The target was a cytoplasmic protein from Micromonospora, or possibly one domain of it: MATFDEWLTAYDVVYRALPATSDLACPNCGHRTLRIVFTARPAAAEGYVSFWCDTCLEGIYVSRAPVPPGVTARSTDEPSEERNRGIPDYRLVT

The starting antibody Fv, numbered sequentially along each chain, was: VH: QVQLVQSGAEVKKPGASVKVSCKASGYTFTHYDINWMRQAPGQGLEWMGWIYTLSGTPTYADKFQGRVTFTLDTSISTAYMELSRLRSDDTAVYYCARIGRTSHPYLDYWGQGTLVTVSS VL: DVVMTQSPLSLPVTLGQPASISCRSSQSVVNSLGYSELHWYLQKPGQSPQLLIYLASNRASGVPDRFSGSGSGTDFTLKISRVEAEDVGVYYCMQGSVSTDTFGQGTKLEIK

Modelled complex:
Amino acid sequence: MATFDEWLTAYDVVYRALPATSDLACPNCGHRTLRIVFTARPAAAEGYVSFWCDTCLEGIYVSRAPVPPGVTARSTDEPSEERNRGIPDYRLVT
Amino acid sequence: QVQLVQSGAEVKKPGASVKVSCKASGYTFTHYDINWMRQAPGQGLEWMGWIYTLSGTPTYADKFQGRVTFTLDTSISTAYMELSRLRSDDTAVYYCARIGRTSHPYLDYWGQGTLVTVSS
Amino acid sequence: DVVMTQSPLSLPVTLGQPASISCRSSQSVVNSLGYSELHWYLQKPGQSPQLLIYLASNRASGVPDRFSGSGSGTDFTLKISRVEAEDVGVYYCMQGSVSTDTFGQGTKLEIK
């Protein structure tokens, strides 16, 4: 089982590459199905991040991160159904 | 063990600048972010802003916008806060503290504080 | 900006008696996961602040169980079941929402 620090290391790699895609293996299962979604208030330069693997359904939540140039964040003003579309109920690693 | 060690006390004249360092040890520096606070004598804690250690992107409280600069040297796991155009009411103890990128972000470890005295 | 209001600001207490500190926010501090991002810090005389309670009700490591936190949304309470001499200091609530971090004014707890 991947540790929280291992997930943060993977997050660091993916975040630094944005908006470019990363061909990084999941730290837990090795599949290349890592997903990342930013959600922010309108006009805010920072938001929260959902980062998970679509195969093993494990991931982390980053409570506050600057939205990188070229990345489109979802809006906190949207209904929760729209904000969370395509985000599974993954197990939160802590 | 996690530790944040700040630079020593400073005495400055009005109009000068001060730069306080905060050296982190005992954890992966880019996994946590750094907040800066200050506390004037006999007063409460005041948040100055924070810096995202992965990208070096700072966020400043409105009161300090234009006078404060947060920077990093990740090679030595160190954060810096520089406050310019100092006034006597900037006399305070300045603190750094780390905050997690977890679903439970809070300031779990604080530096020892740096007294900055601004006087003629 | 979220305004945090503590009461009382000065709290003299007899050793062994309970103490209660209130913290009220000007708007909800609930995050996207449904947790109240309200934390309590203790600053003992001559020391840096230290984390006491996180997310309204969780004790930080090493904090005695005589400390408890409660509340949600906008109204929060820190309680000490039996005050000891080592509990002297200034207690701060802090909200950590995604926009800014904000501290209450502080509550100075003293032994009378």
């Amino acid at each position: 089982m991947a540790t929280f620090d291992e997930w943060l290391t993977a997050y660091d790699v993916v975040y630094r590459a944005l908006p470019a895609t990363s061909d990084l293996a999941c730290p837990n299962c090795g599949h290349r199905t890592l997903r990342i979604v930013f959600t922010a208030r309108p006009a805010a330069a920072e938001g929260y991040v959902s980062f998970w693997c679509d195969t093993c359904l494990e991931g982390i939540y980053v409570s506050r991160a600057p939205v990188p140039p070229g990345v489109t964040a979802r809006s906190t003003d949207e209904p929760s159904e729209e904000r969370n579309r395509g985000i599974p109920d993954y197990r939160l690693v802590t | 063990q996690v530790q944040l060690v700040q630079s020593g006390a400073e005495v400055k004249k009005p109009g000068a600048s001060v730069k306080v360092s905060c050296k982190a040890s005992g954890y992966t520096f880019t996994h946590y972010d750094i907040n800066w606070m200050r506390q004037a004598p006999g007063q409460g804690l005041e948040w100055m802003g924070w810096i995202y250690t992965l990208s070096g992107t700072p966020t400043y409280a409105d009161k300090f916008q234009g006078r404060v600069t947060f920077t990093l040297d990740t090679s030595i796991s160190t954060a810096y806060m520089e406050l310019s155009r100092l006034r006597s009411d900037d006399t305070a103890v300045y603190y750094c503290a780390r905050i997690g990128r977890t679903s439970h972000p809070y300031l779990d470890y604080w530096g020892q504080g740096t007294l900055v005295t601004v006087s003629s | 900006d979220v305004v945090m209001t503590q009461s009382p600001l000065s709290l003299p207490v007899t050793l062994g008696q309970p103490a209660s500190i209130s913290c009220r926010s000007s708007q909800s501090v609930v995050n996207s996961l449904g947790y109240s991002e309200l934390h309590w810090y203790l600053q003992k005389p001559g020391q840096s602040p230290q984390l006491l309670i996180y997310l309204a009700s969780n004790r930080a490591s090493g904090v005695p169980d005589r400390f408890s936190g409660s509340g949600s949304g906008t109204d929060f309470t820190l309680k000490i079941s039996r005050v000891e001499a080592e509990d002297v200091g200034v207690y701060y609530c802090m909200q950590g929402s995604v926009s800014t971090d904000t501290f209450g004014q502080g509550t100075k707890l003293e032994i009378k």

All structures and binding outcomes here were computed, and none was tested by experiment.

The first variant, S to T at light-chain position 97, was predicted to be inconsequential. Neither side chain kept contact with the target from this CDR-L3 site, so the added methyl group apparently had nothing to engage.

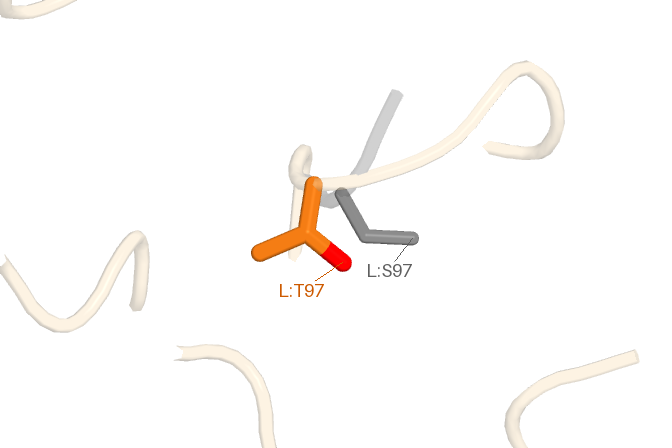
S to T at light-chain position 97, old side chain gray and new orange, with no target residue (blue elsewhere) near enough to draw. Each close-up shows one of several predicted models, with close polar atoms joined by dashes; the description keeps to bonds found in a majority of the models.

With W to N at heavy-chain position 50 and Y to D at 52, modelled engagement was reduced. In CDR-H2, W50 had rested against target R64, while Y52 had hydrogen-bonded to target Y11 and lain against Y15, A65 and P66. The smaller replacements kept only the P66 contact, suggesting that one or both rings supplied useful surface.

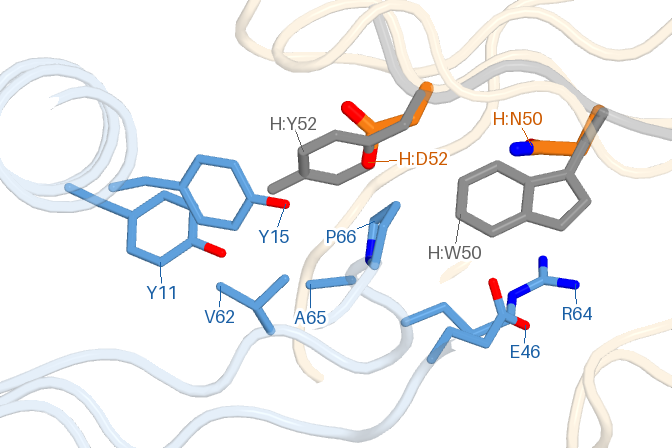
Heavy-chain W to N at 50 and Y to D at 52, with target Y11, Y15, R64 and P66.

Changing D to R at heavy-chain position 33 weakened predicted affinity. The CDR-H1 aspartate had only grazed target R64, whereas arginine hydrogen-bonded to the backbone of S63 and R64. Heavy-chain T102 also gained bonds to S63, though heavy-chain P105 lost its packing there. These contacts did not readily explain the decline.

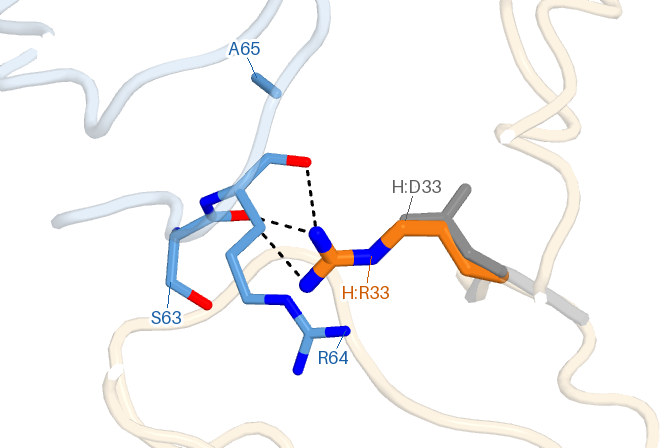
D to R at heavy-chain position 33, with target S63, R64 and A65.

When the binder was modified by T to S at heavy-chain position 30, its expected affinity held steady. Both hydroxyl side chains hydrogen-bonded to target D12, so the methyl group seemed dispensable. A new bond from heavy-chain T59 to target E46 brought no evident benefit.

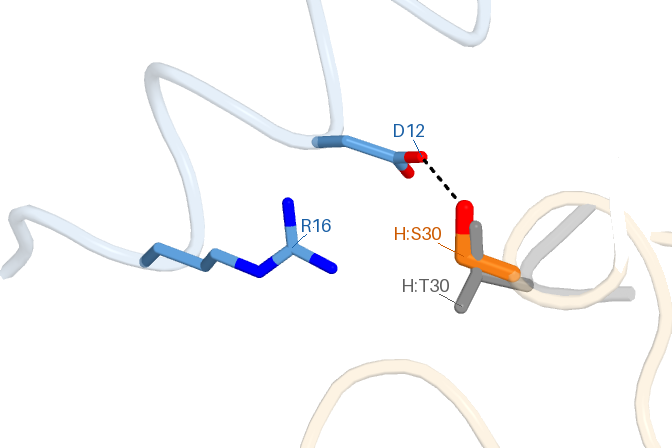
T to S at heavy-chain position 30, with target D12 and R16.

The variant pairing W to N at heavy-chain position 50 with L to W at 54 was predicted to be severely detrimental. L54, in CDR-H2, had fitted against D12, Y15 and R16 on a target helix. The variant could not be placed reliably, so crowding there and lost W50 packing on target R64 remained conjectures.

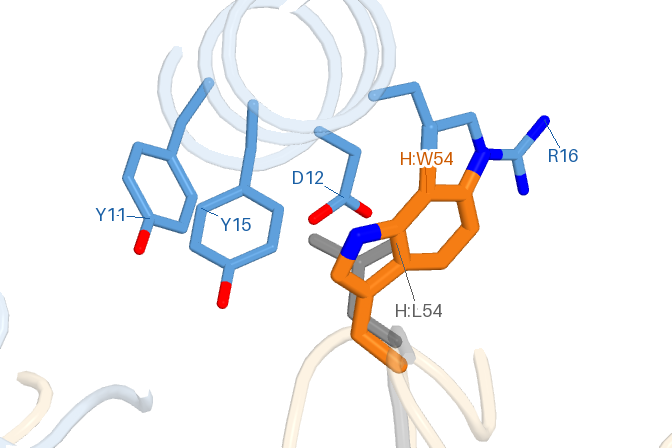
L to W at heavy-chain position 54, with target Y11, D12, Y15 and R16.

The effect of L to F at heavy-chain position 54 and R to Y at 101 was a large reduction in computed engagement. R101, in CDR-H3, had formed a salt bridge with target D12 and touched V62. No trustworthy binding geometry emerged, and the parts played by the two new rings could not be separated.

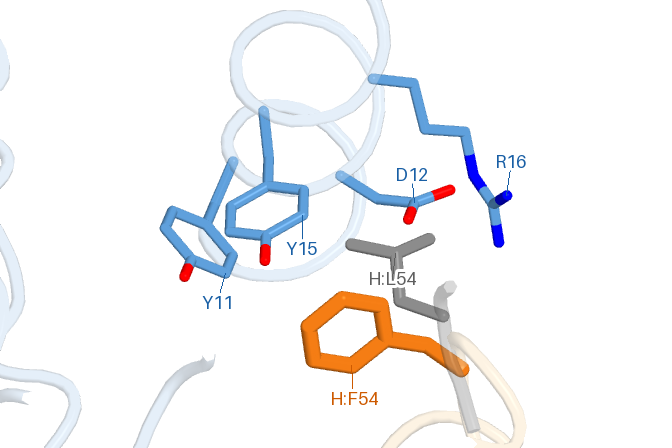
L to F at heavy-chain position 54, beside target Y11, D12, Y15 and R16.

Together, L to I at heavy-chain position 54 and L to Y at light-chain position 33 lowered predicted affinity. Isoleucine kept target D12 and Y15 but exchanged R16 for Y11. The CDR-L1 tyrosine lay against target Y61 as leucine had, while light-chain S32 lost its hydrogen bond to that residue. Either edit could have been responsible, and the starting sequence remained the best design so far.

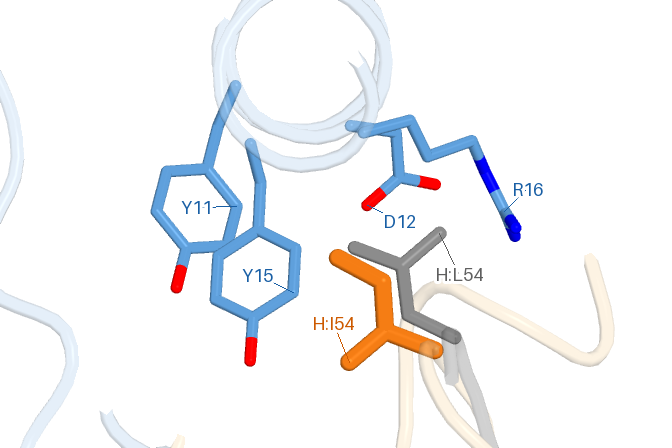
L to I at heavy-chain position 54, with target Y11, D12, Y15 and R16.

Through P to R at heavy-chain position 105 and S to A at light-chain position 32, expected affinity rose. Proline had touched target S63; arginine reached R64 as well, despite their like charges. Alanine gave up serine's hydrogen bond to target Y61 but stayed against Y48, and the heavy-chain T102 backbone gained a bond to target S63. Broader CDR-H3 contact may have outweighed the repulsion, although neither edit was tested alone. Both were carried forward.

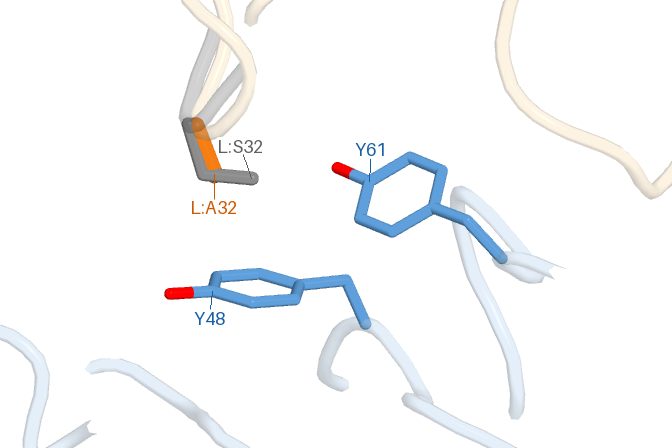
S to A at light-chain position 32, with target Y48 and Y61.

A variant with L to D at heavy-chain position 54 and G to S at 100 was computed to be strongly detrimental. G100 had only brushed target S63, and the new complex could not be modelled with confidence. A carboxylate near target D12 might have been repelled, or the loss of glycine might have strained CDR-H3.

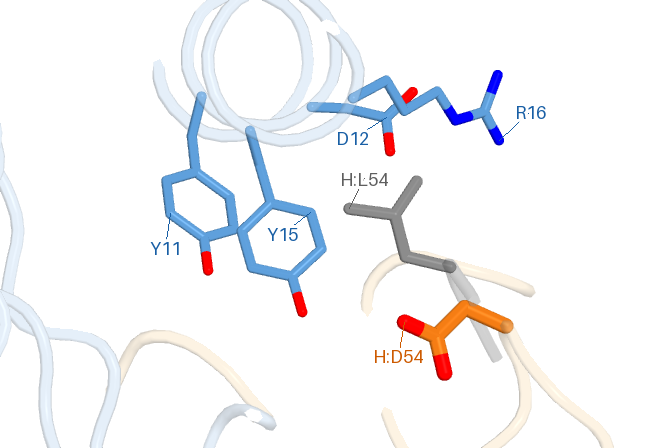
L to D at heavy-chain position 54, near target Y11, D12, Y15 and R16.

With T to H at heavy-chain position 30 and L to Y at 54, modelled engagement fell far below that of the best design so far. Histidine lost threonine's hydrogen bond to target D12. Tyrosine retained leucine's packing partners and added hydrogen bonds to target R16 and the D12 backbone, so the contacts alone did not account for so large a drop.

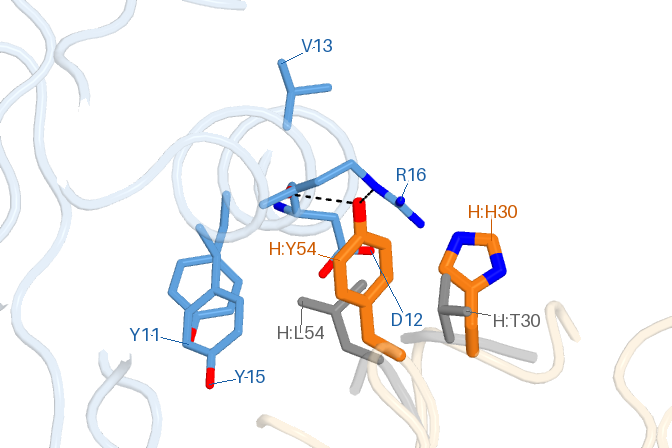
Heavy-chain T to H at 30 and L to Y at 54, with target D12, Y15 and R16.

Changing R to N at heavy-chain position 101 improved predicted affinity. Asparagine settled against target F4, giving up the salt bridge to D12, the V62 contact and a backbone bond to S63. Meanwhile heavy-chain H31 bonded to target D12, heavy-chain T102 met L8, and heavy-chain S103 bonded to the Y61 backbone. The shorter, neutral side chain probably let its neighbours seat better, and the edit was kept.

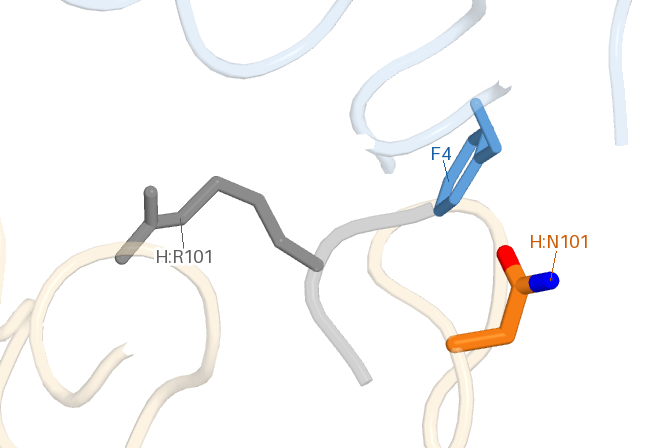
R to N at heavy-chain position 101 beside target F4, with the old binder laid onto the new pose.

After H to F at heavy-chain position 31 and V to L at light-chain position 30, expected affinity held steady. Phenylalanine covered target D5, L8, T9 and D12 but could not supply histidine's hydrogen bond to D12, perhaps an even trade. The light-chain site made no lasting target contact in either form, and neither edit was retained.

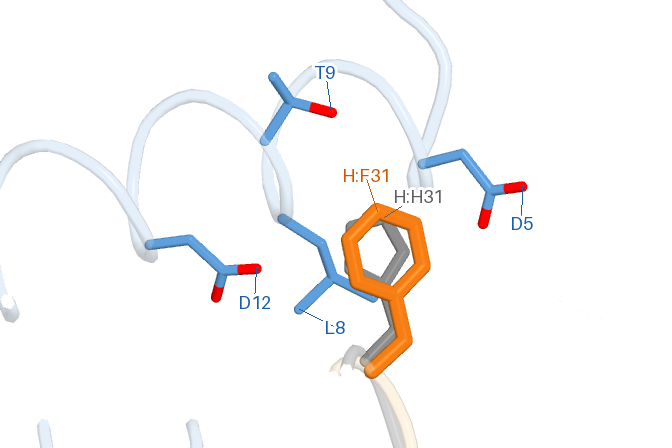
H to F at heavy-chain position 31, with target D5, L8, T9 and D12.

The variant combining T to V at heavy-chain position 102 with D to A at 108 was predicted to be beneficial. Valine preserved the backbone bonds to target S63 and touched F4 as well as L8, while light-chain S99 gained a bond to target E46. A methyl in place of a hydroxyl plausibly suited the nonpolar patch. Position 108 stayed off the target, but could have acted through loop shape. Both edits were carried forward.

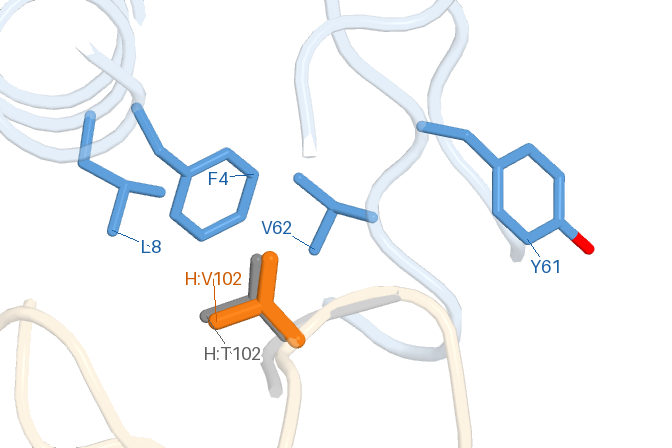
T to V at heavy-chain position 102, with target F4, L8, Y61 and V62.

The effect of L to F at light-chain position 33 and D to L at 101 was reduced engagement in the model. Phenylalanine added target Y48 to the existing Y61 contact, but leucine in CDR-L3 forfeited the salt bridge to target R64. The light-chain contacts from A32 to target Y61 and from S99 to E46 also disappeared. The lost charge pair was a likely, though unisolated, cause.

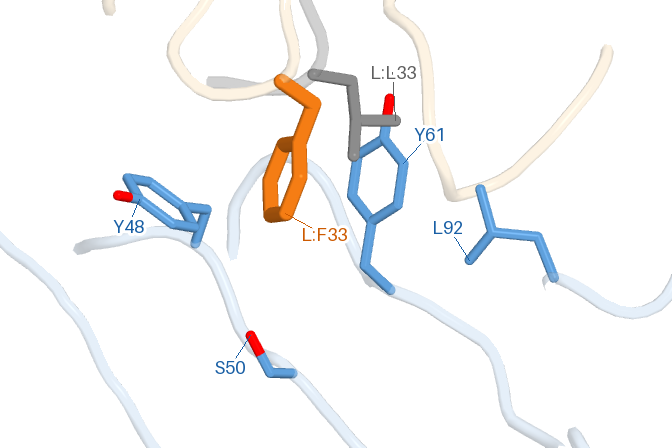
L to F at light-chain position 33, with target Y48, S50, Y61 and L92.

Changing A to G at light-chain position 32 left predicted affinity about as it was. Alanine's packing against target Y48 and Y61 gave way to a backbone hydrogen bond to Y61, and light-chain V98 met Y48, possibly compensating. Alanine was retained.

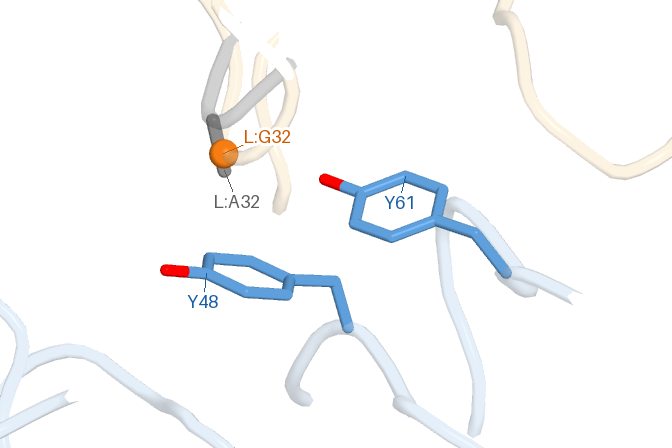
A to G at light-chain position 32, with target Y48 and Y61.

The best design overall carried heavy-chain N101, V102, R105 and A108 with light-chain A32. It was predicted to bind far better than the start, through a confidently modelled interface.

Its sequence was: VH: QVQLVQSGAEVKKPGASVKVSCKASGYTFTHYDINWMRQAPGQGLEWMGWIYTLSGTPTYADKFQGRVTFTLDTSISTAYMELSRLRSDDTAVYYCARIGNVSHRYLAYWGQGTLVTVSS VL: DVVMTQSPLSLPVTLGQPASISCRSSQSVVNALGYSELHWYLQKPGQSPQLLIYLASNRASGVPDRFSGSGSGTDFTLKISRVEAEDVGVYYCMQGSVSTDTFGQGTKLEIK

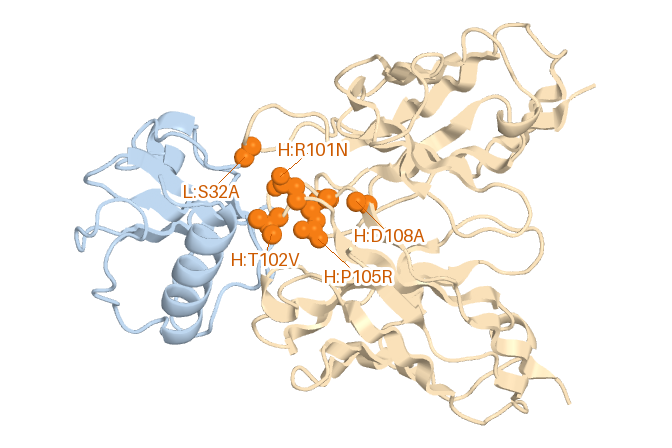
The final complex, target pale blue and binder pale orange, with side chains that differ from the start as orange spheres.

The predictions favored a CDR-H3 that brought compact side chains to target F4 and L8 while bonding its backbone to S63. Asparagine at heavy-chain 101 was the only gain traced to a single edit; nonpolar V102 and long R105 each arrived with a partner. Around target R64, the preferred arrangement kept aromatic heavy-chain W50 and acidic light-chain D101. Along the target helix, it kept heavy-chain Y52 for its ring and hydroxyl, leucine at 54, and either histidine or phenylalanine at 31. Target Y48 and Y61 were suited by a small residue at light-chain 32 beside L33.

The predictions argued against arginine at heavy-chain 33, and against variants that removed the CDR-H2 rings or the light-chain salt bridge. Every variant replacing heavy-chain L54 also fared worse, far worse when the replacement was aromatic or acidic, although each carried a second edit. Extra hydrogen bonds alone were no assurance of better predicted binding.